The starting design was a 77-residue, three-helix minibinder that lay with its first helix along a largely nonpolar surface of the target, a bacterial XRE family transcriptional regulator. All structures and binding outcomes here were computational estimates, and none was measured.

Target sequence: MEPRRITNTFPDALRPIMHELGSDIAAARKVRKLTQQDMADRLNVGRTTVVRLEKGDPRVSFGTYAMAAWVMGLEQGLLSVFAQERDAGFQKAARHGLPKRVRHPSPESELGDLDF

Starting design: SDPEGMILFIGQVAIKMLKLAKASGDPQFREYAIEQTEEFIEEAESYMENSNVSEEFREKMERIIEALQEGIEILRS

Backbone model:
């Protein structure tokens, strides 16, 4: 039996995000009239992986979630979520709706900011 | 249908995840982010070894991997 370390280390802060992402992926799949097997074929994974992914299951790798977002056209949503989480402590204290003029944070630069 | 673009995207998200884990100060998130990033690096290196990737992709992916490894080192220190 595989150890449950991944489940035990899954960060609480990501749970609602992954659940919402999984739900959005399921909605995007249904709008496209794809079965879970059709989606599994596109992702080159098993159907059970798609079922778990759509439920936000922590046993599904981060890369699989990112790949699913890409295939379903949700990549900007995923990037936006991580940008908000990085500044959660400061930005929550500041204000909501900060970028009301620029709606499309597109990475026109090649790879984005690679500095830590 | 654009596997190189998709893999680069996953790498960019991994960088953002590492930055968020660092900013959060959450040991559980740090551990998760390191684990997921190491898995991605292994998969990306295998892809470059087993596929005829473009020179542009190789150059970009090598820069991403270097940044990811630096991020992991920072989180572990």
């Amino acid at each position: 039996m595989e150890p449950r370390r991944i489940t035990n280390t899954f960060p609480d802060a990501l749970r609602p995000i992954m659940h919402e992402l999984g739900s959005d992926i399921a909605a995007a799949r249904k709008v496209r009239k794809l079965t879970q097997q059709d989606m599994a074929d596109r992702l080159n994974v098993g159907r059970t992986t798609v079922v778990r992914l759509e439920k936000g299951d922590p046993r599904v790798s981060f890369g699989t979630y990112a790949m699913a977002a890409w295939v379903m056209g949700l990549e900007q949503g995923l990037l936006s979520v991580f940008a908000q989480e990085r500044d959660a402590g400061f930005q929550k204290a500041a204000r909501h709706g900060l970028p009301k003029r620029v709606r499309h944070p597109s990475p026109e630069s090649e790879l984005g900011d690679l500095d830590f | 249908s654009d596997p190189e673009g998709m893999i680069l995207f996953i790498g960019q998200v991994a960088i953002k995840m590492l930055k968020l884990a660092k900013a959060s100060g959450d040991p559980q998130f740090r551990e998760y982010a390191i684990e997921q990033t190491e898995e991605f690096i292994e998969e990306a290196e295998s892809y470059m070894e087993n596929s005829n990737v473009s020179e542009e992709f190789r150059e970009k992916m090598e820069r991403i991997i270097e940044a990811l490894q630096e991020g992991i080192e920072i989180l572990r220190s």

On the binder's first helix, Met6, Phe9, Ile10, Val13 and Met17 covered a patch formed by target Phe62, Ala66, Met67, Trp70, Leu78, Leu79 and Phe82. Phe29 and Tyr32, on the second helix, met target Pro11 and Leu14. The target's C-terminal tail, from Leu111 to Phe116, ran along the binder's first and third helices. Each mutant was made from the best design up to that point, called the parent.

The first mutant, M17L/L20A, altered two residues on the first helix: Met17 had rested against target Phe62 and Phe82, and Leu20 against Phe82. The pair was predicted to improve binding and became the parent. Leu17 kept both aromatic partners, Ala20 only grazed Phe82, and binder Lys22 gained a hydrogen bond to the backbone of target Phe116. Leucine, less flexible than methionine, may have filled the site at lower cost, though neither change was tested alone.

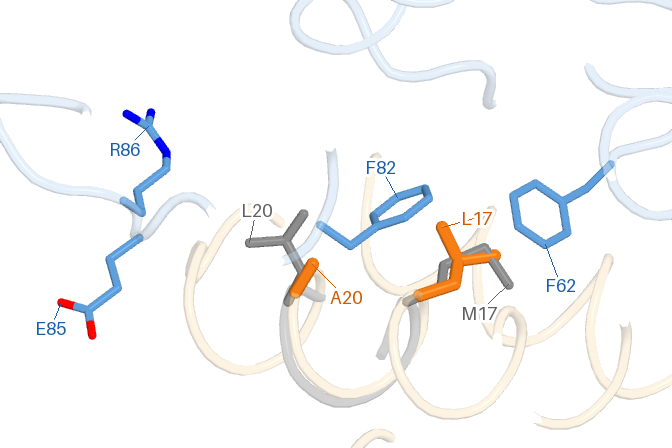
M17L/L20A beside target Phe62, Phe82, Glu85 and Arg86, with old side chains in gray, new ones in orange and target residues in blue. Throughout, dashed lines are the polar contacts of just the one model drawn; a bond that most other predictions lack is treated as absent in the text.

In K19R/E35Y, the original Lys19 had hydrogen-bonded to the backbone of target Asp113 and Asp115, formed a salt bridge with Asp113 and leaned on Phe116. Glu35, on the second helix, had only brushed target residues Arg4 to Thr7. Predicted binding was greatly impaired. Arg19 retained the Asp113 and Phe116 interactions but lost the bond to Asp115, while Tyr35 settled against target Ile6. The broader arginine head may have fitted the tail less well, but the tyrosine could also have been responsible.

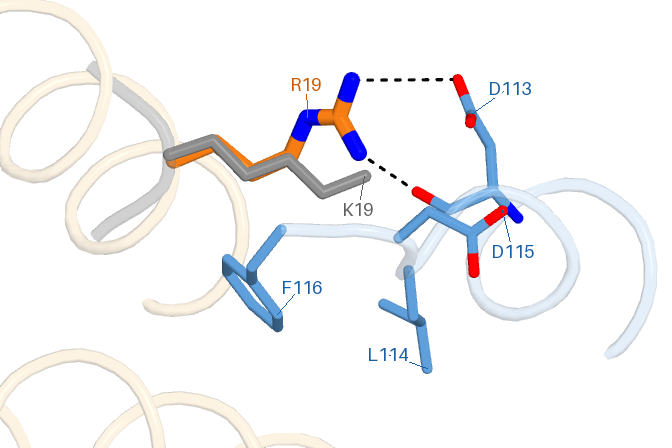
K19R with target Asp113, Leu114, Asp115 and Phe116.

S24R lengthened a residue at the end of the first helix that had no consistent contact with the target. It was predicted to impair binding. Arg24 made only glancing contact with target Ala13, and binder Ala20 came closer to Phe82. These contacts did not explain the setback.

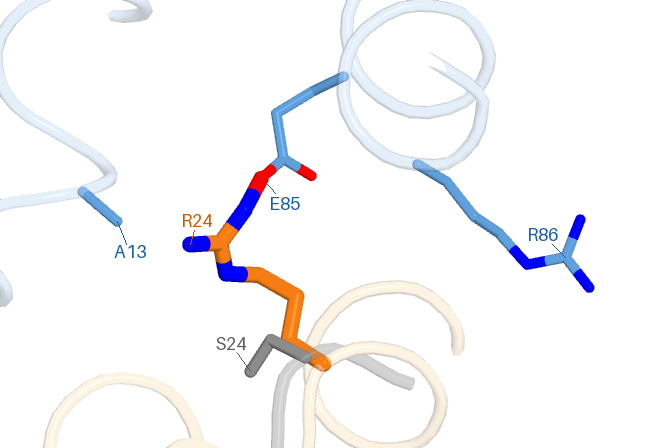
S24R near target Ala13, Glu85 and Arg86.

G5S/M6I changed the start of the first helix, where Gly5 had skimmed target Trp70 and Met6 had lain across Met67 and Trp70. The prediction was a severe impairment of binding, and the mutant could not be placed reliably on the target. Isoleucine branches close to the backbone and may have lacked methionine's reach, or serine may have crowded Trp70.

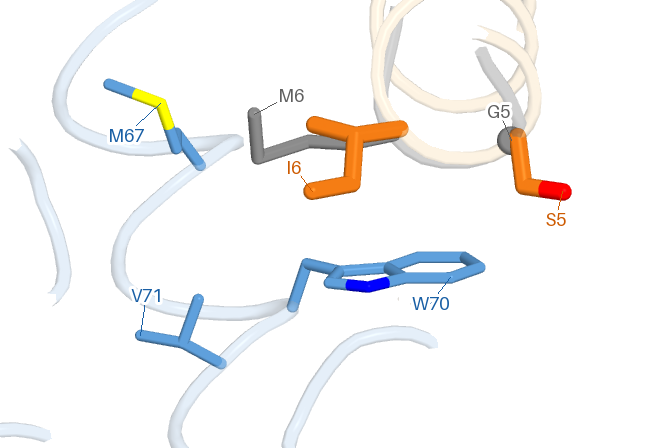
G5S/M6I with target Met67, Trp70 and Val71.

A14P/F29L replaced Ala14, lightly in touch with target Phe62, and Phe29, which sat against target Pro11 and Leu14. This pair was predicted to impair binding heavily, leaving no dependable model of the complex. Proline lacks the backbone hydrogen needed in the middle of a helix and probably distorted it. Leucine also offered less surface than the phenylalanine ring, so either change could have done the damage.

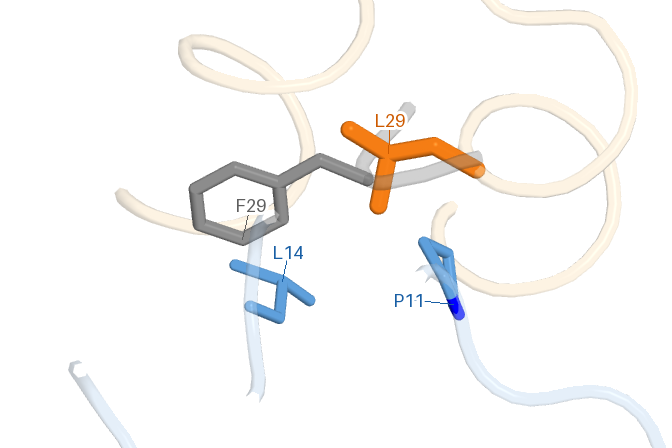
F29L facing target Pro11 and Leu14.

Next came G5W/Q28K, at the glycine bordering target Trp70 and at the second-helix glutamine that had contacted Thr9 and Pro11. Binding was predicted to be impaired. Trp5 reached target Trp70, Ser106 and Pro107, but Lys28 kept only Pro11, and binder Ala67 lost its contact with target Leu114. The large ring may have disturbed the tail, offsetting the surface it added.

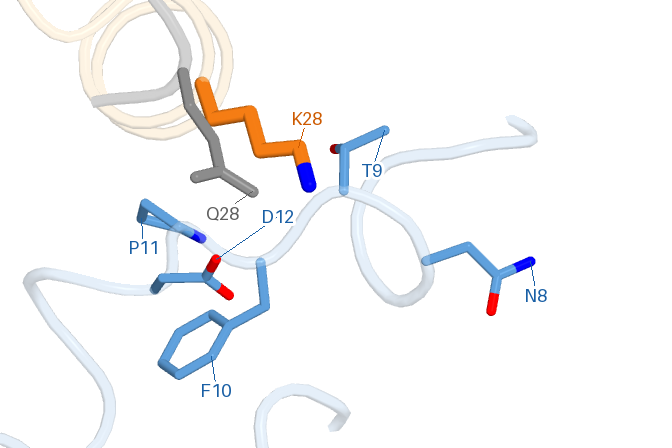
Q28K alongside target residues Asn8 to Asp12.

Q36N/E56V shortened Gln36, which had touched target Phe62 and hydrogen-bonded to its backbone, and removed the charge of third-helix Glu56, which lay near the similarly charged target Glu110. Together they were predicted to impair binding. Asn36 preserved both interactions with Phe62, and Val56 had no regular partner. The contacts gave no clear cause, although asparagine and valine both favor helices less than the residues they replaced.

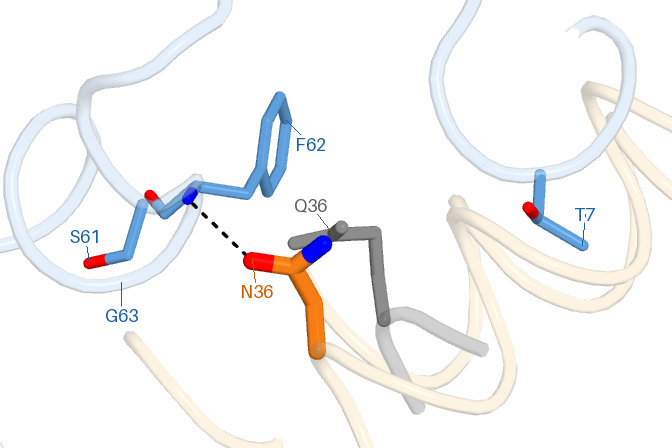
Q36N with target Thr7, Ser61, Phe62 and Gly63.

K60M addressed a third-helix lysine that, in the parent, formed a salt bridge with target Glu110 and lay against Leu111. The change was predicted to impair binding. Met60 kept Leu111 but could not pair with Glu110, and binder Ala20 picked up a contact with target Glu85. The lost ion pair was one possible cause, but a nonpolar side chain may simply have been ill suited to this polar edge.

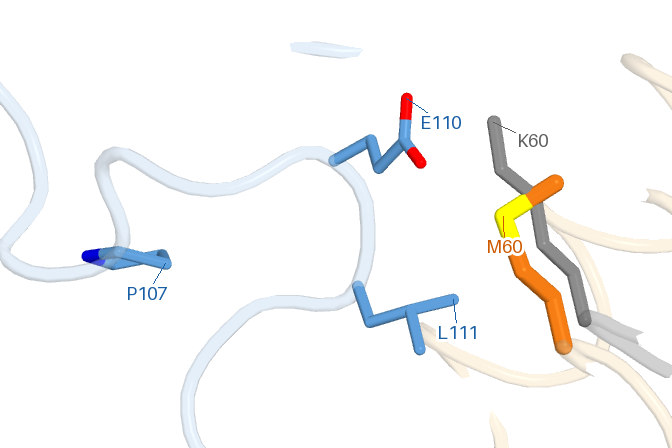
K60M near target Pro107, Glu110 and Leu111.

L17E/E39D put an acid in place of the leucine against target Phe62 and Phe82, and shortened Glu39, which had only faint contact with target Ser61. A large impairment of binding was predicted, and no trustworthy arrangement emerged. The likelier cause was Glu17, since burying a carboxylate against aromatic rings strips away its water without supplying a polar partner.

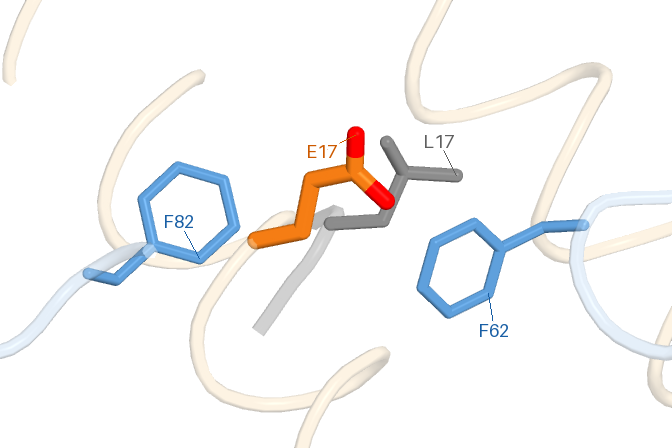
L17E with target Phe62 and Phe82.

F29A removed the ring that had covered target Pro11 and Leu14. It was predicted to impair binding drastically, and the binder's position became uncertain. This single change isolated the importance of Phe29. A methyl group presumably left the nonpolar patch uncovered, and the result suggested that F29L could have contributed to the earlier loss alongside the proline.

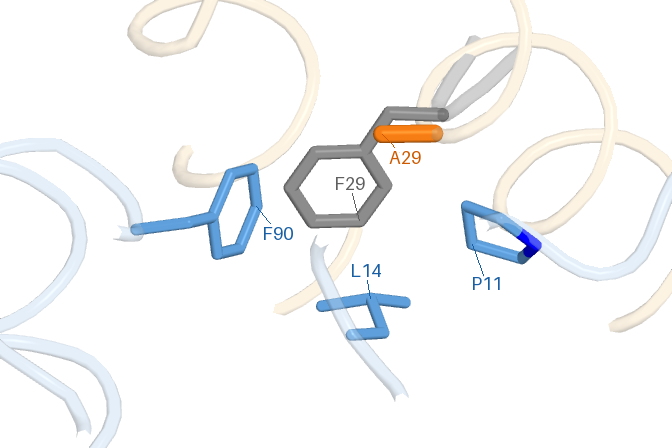
F29A with target Pro11, Leu14 and Phe90.

Y32F/E35D made two conservative changes on the second helix. Tyr32 had nestled against target Phe10, Pro11 and Leu14, while Glu35 had been at the fringe, near Arg4 to Thr7. Predicted binding was sharply impaired, with no credible docked structure. No hydrogen bond to the target had been seen for the tyrosine hydroxyl, so the parent's contacts did not account for this. Both mutants altering Glu35 had fared very poorly, but each carried a second change.

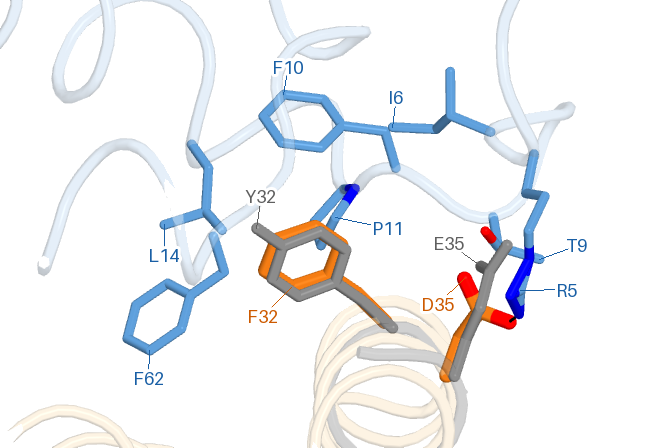
Y32F/E35D among target Arg5, Ile6, Phe10, Pro11, Leu14 and Phe62.

L18I/A23K changed Leu18, a partner of target Phe116, and Ala23, which had just reached target Arg86. The two were predicted to impair binding. Ile18 still met Phe116, and Lys23 lay loosely by target Asp87. Binder Ile15 gained contact with Phe116 while binder Ala67 lost Leu114, suggesting that the tail had settled less favorably around the differently branched side chain.

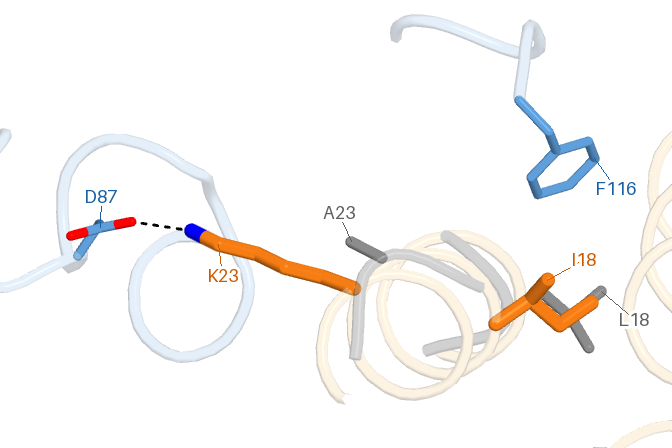
L18I/A23K with target Asp87 and Phe116.

Q12M replaced a first-helix glutamine that had hydrogen-bonded to the backbone of target Glu110 and Leu111 and rested on the Leu111 side chain. Impaired binding was predicted. Met12 made only slight contact with either residue. The amide had probably helped pin the tail through its exposed backbone, which methionine could not do.

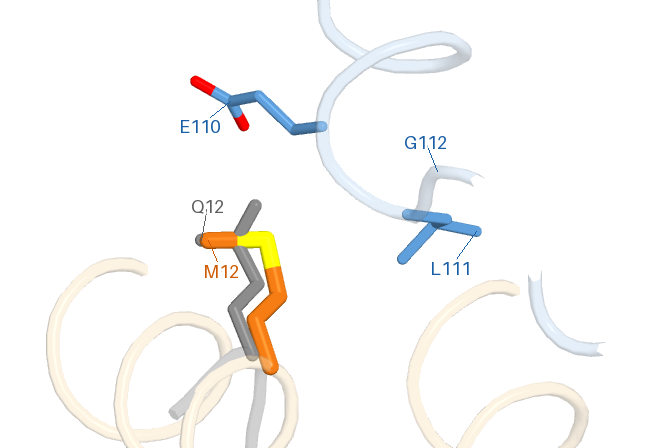
Q12M beside target Glu110, Leu111 and Gly112.

I10K/L18H introduced polar side chains where Ile10 had contacted target Ala66 and Met67 and Leu18 had contacted Phe116. The mutant was predicted to impair binding severely and had no well-defined placement. A charged lysine in the nonpolar patch was the more obvious liability, though histidine may also have made a poorer seat for Phe116.

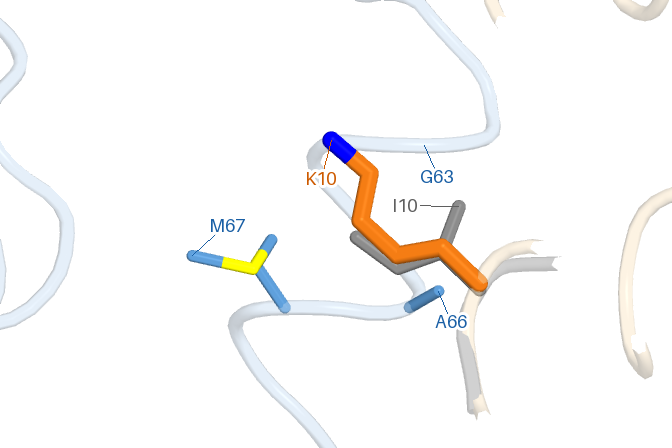
I10K with target Gly63, Ala66 and Met67.

K16R exchanged one basic residue for another where the lysine had stretched across target Leu79 and Phe82. Predicted binding was essentially unchanged, and the parent was kept. Arg16 touched the same residues, and binder Ala20 drew nearer to Phe82. The site probably used the hydrocarbon stem that both side chains share.

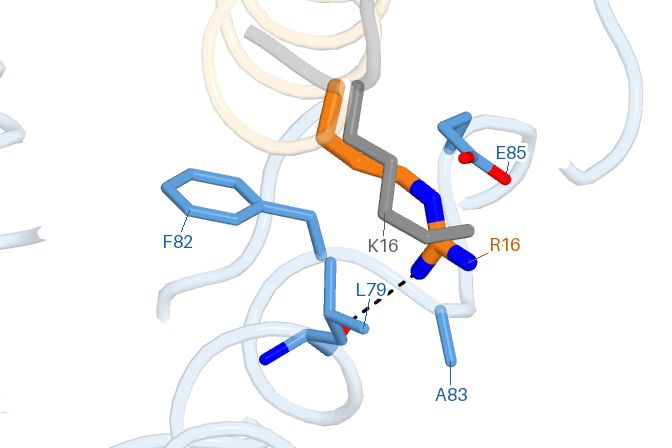
K16R with target Leu79, Phe82, Ala83 and Glu85.

V13A trimmed a residue in the middle of the first helix that had pressed against target Phe62 and Leu78. It was predicted to improve binding greatly and became the new parent. Ala13 kept Phe62 and gave up Leu78. Despite that lost contact, the smaller residue may have let the helix seat more comfortably, and alanine also favors helices more than valine does.

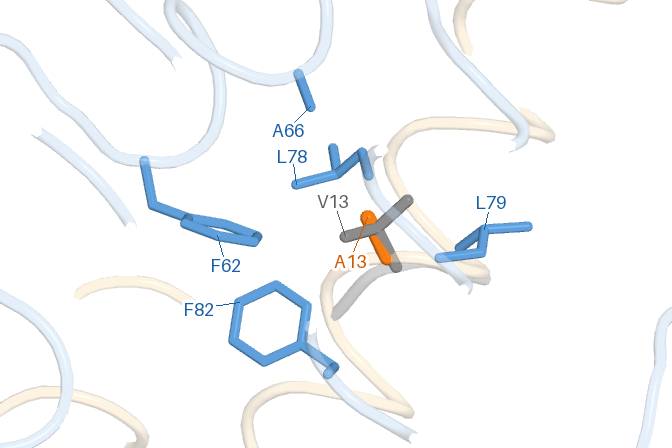
V13A surrounded by target Phe62, Ala66, Leu78, Leu79 and Phe82.

A14H/Q36E altered two neighbors of target Phe62: Ala14 had grazed it, and Gln36 had touched it and bonded to its backbone. The prediction was improved binding, and both changes were carried forward. His14 made fuller contact with Phe62, while Glu36 maintained the contact and the hydrogen bond. The histidine ring may have added useful surface, and a carboxylate is a good acceptor for a backbone amide, but their contributions could not be separated.

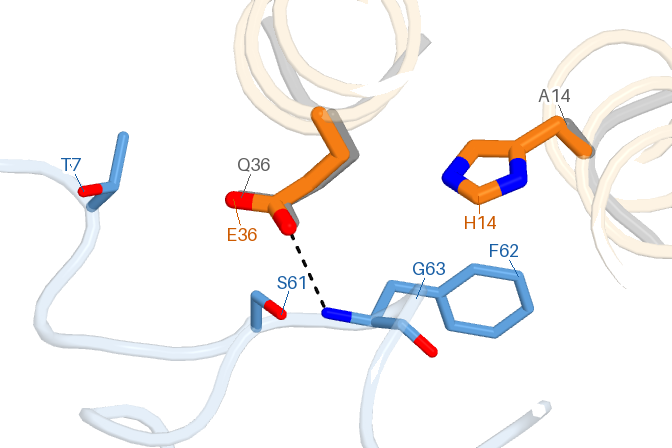
A14H/Q36E with target Thr7, Ser61, Phe62 and Gly63.

I15L/K60E changed Ile15, which lay against target Leu114 and Phe116, and reversed the charge of Lys60, the partner of target Glu110 and Leu111. Little difference in binding was predicted, so the parent stayed. Leu15 kept both contacts, but Glu60 lost steady touch with the target and the binder shifted. Hydrogen bonds from binder Gln12, Lys19 and Lys22 to the backbone of target Leu111, Asp113 and Phe116, respectively, disappeared. The contacts did not explain why this cost so little, but it cautioned against treating the Glu110 salt bridge as essential.

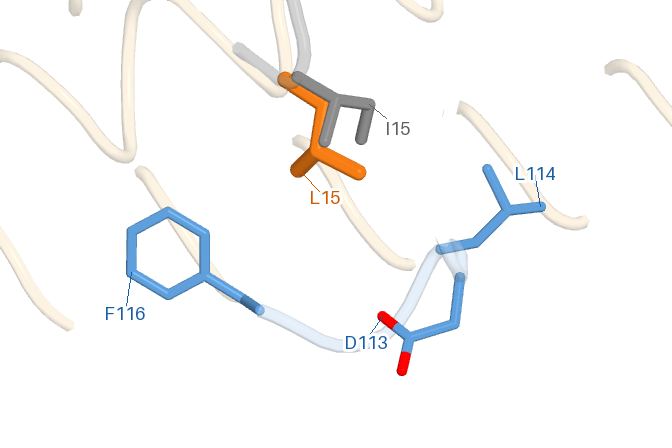
I15L with target Asp113, Leu114 and Phe116.

The best design overall carried V13A/A14H/M17L/L20A/Q36E. It was predicted to bind far better than the starting design, with a confidently modelled interface.

Final design: SDPEGMILFIGQAHIKLLKAAKASGDPQFREYAIEETEEFIEEAESYMENSNVSEEFREKMERIIEALQEGIEILRS

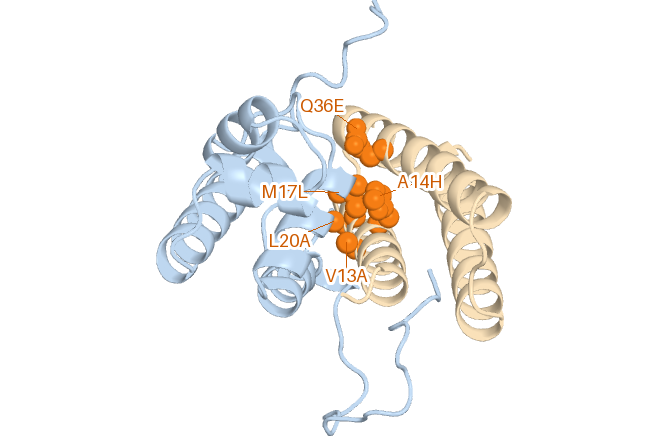
The whole final complex, with the target in pale blue, the binder in pale orange and side chains that differ from the start as orange spheres.

The predictions favored a closely fitted, largely nonpolar first helix against this target. Binder Met6, Phe9 and Ile10 covered the region around target Ala66, Met67 and Trp70, with a small alanine at position 13 and a leucine at 17 against Phe62. His14 and the backbone-bonding Glu36 were favored as a pair on the same target residue, while position 16 accepted lysine or arginine. On the second helix, the predictions favored a large aromatic Phe29 over target Pro11 and Leu14, with Tyr32 and Glu35 best left alone.

The target's tail was best served by nonpolar binder residues at 15 and 18 against Leu114 and Phe116, with Gln12, Lys19 and Lys22 bonding to its backbone and Lys60 near Glu110, although a shifted arrangement did about as well without several of those bonds. The predictions argued against shrinking position 29 or making 12 nonpolar and, less certainly because the changes came in pairs, against charges at 10 or 17 and a mid-helix proline. Larger side chains at the rim brought no predicted benefit, and the greatest single gain came from making a central residue smaller.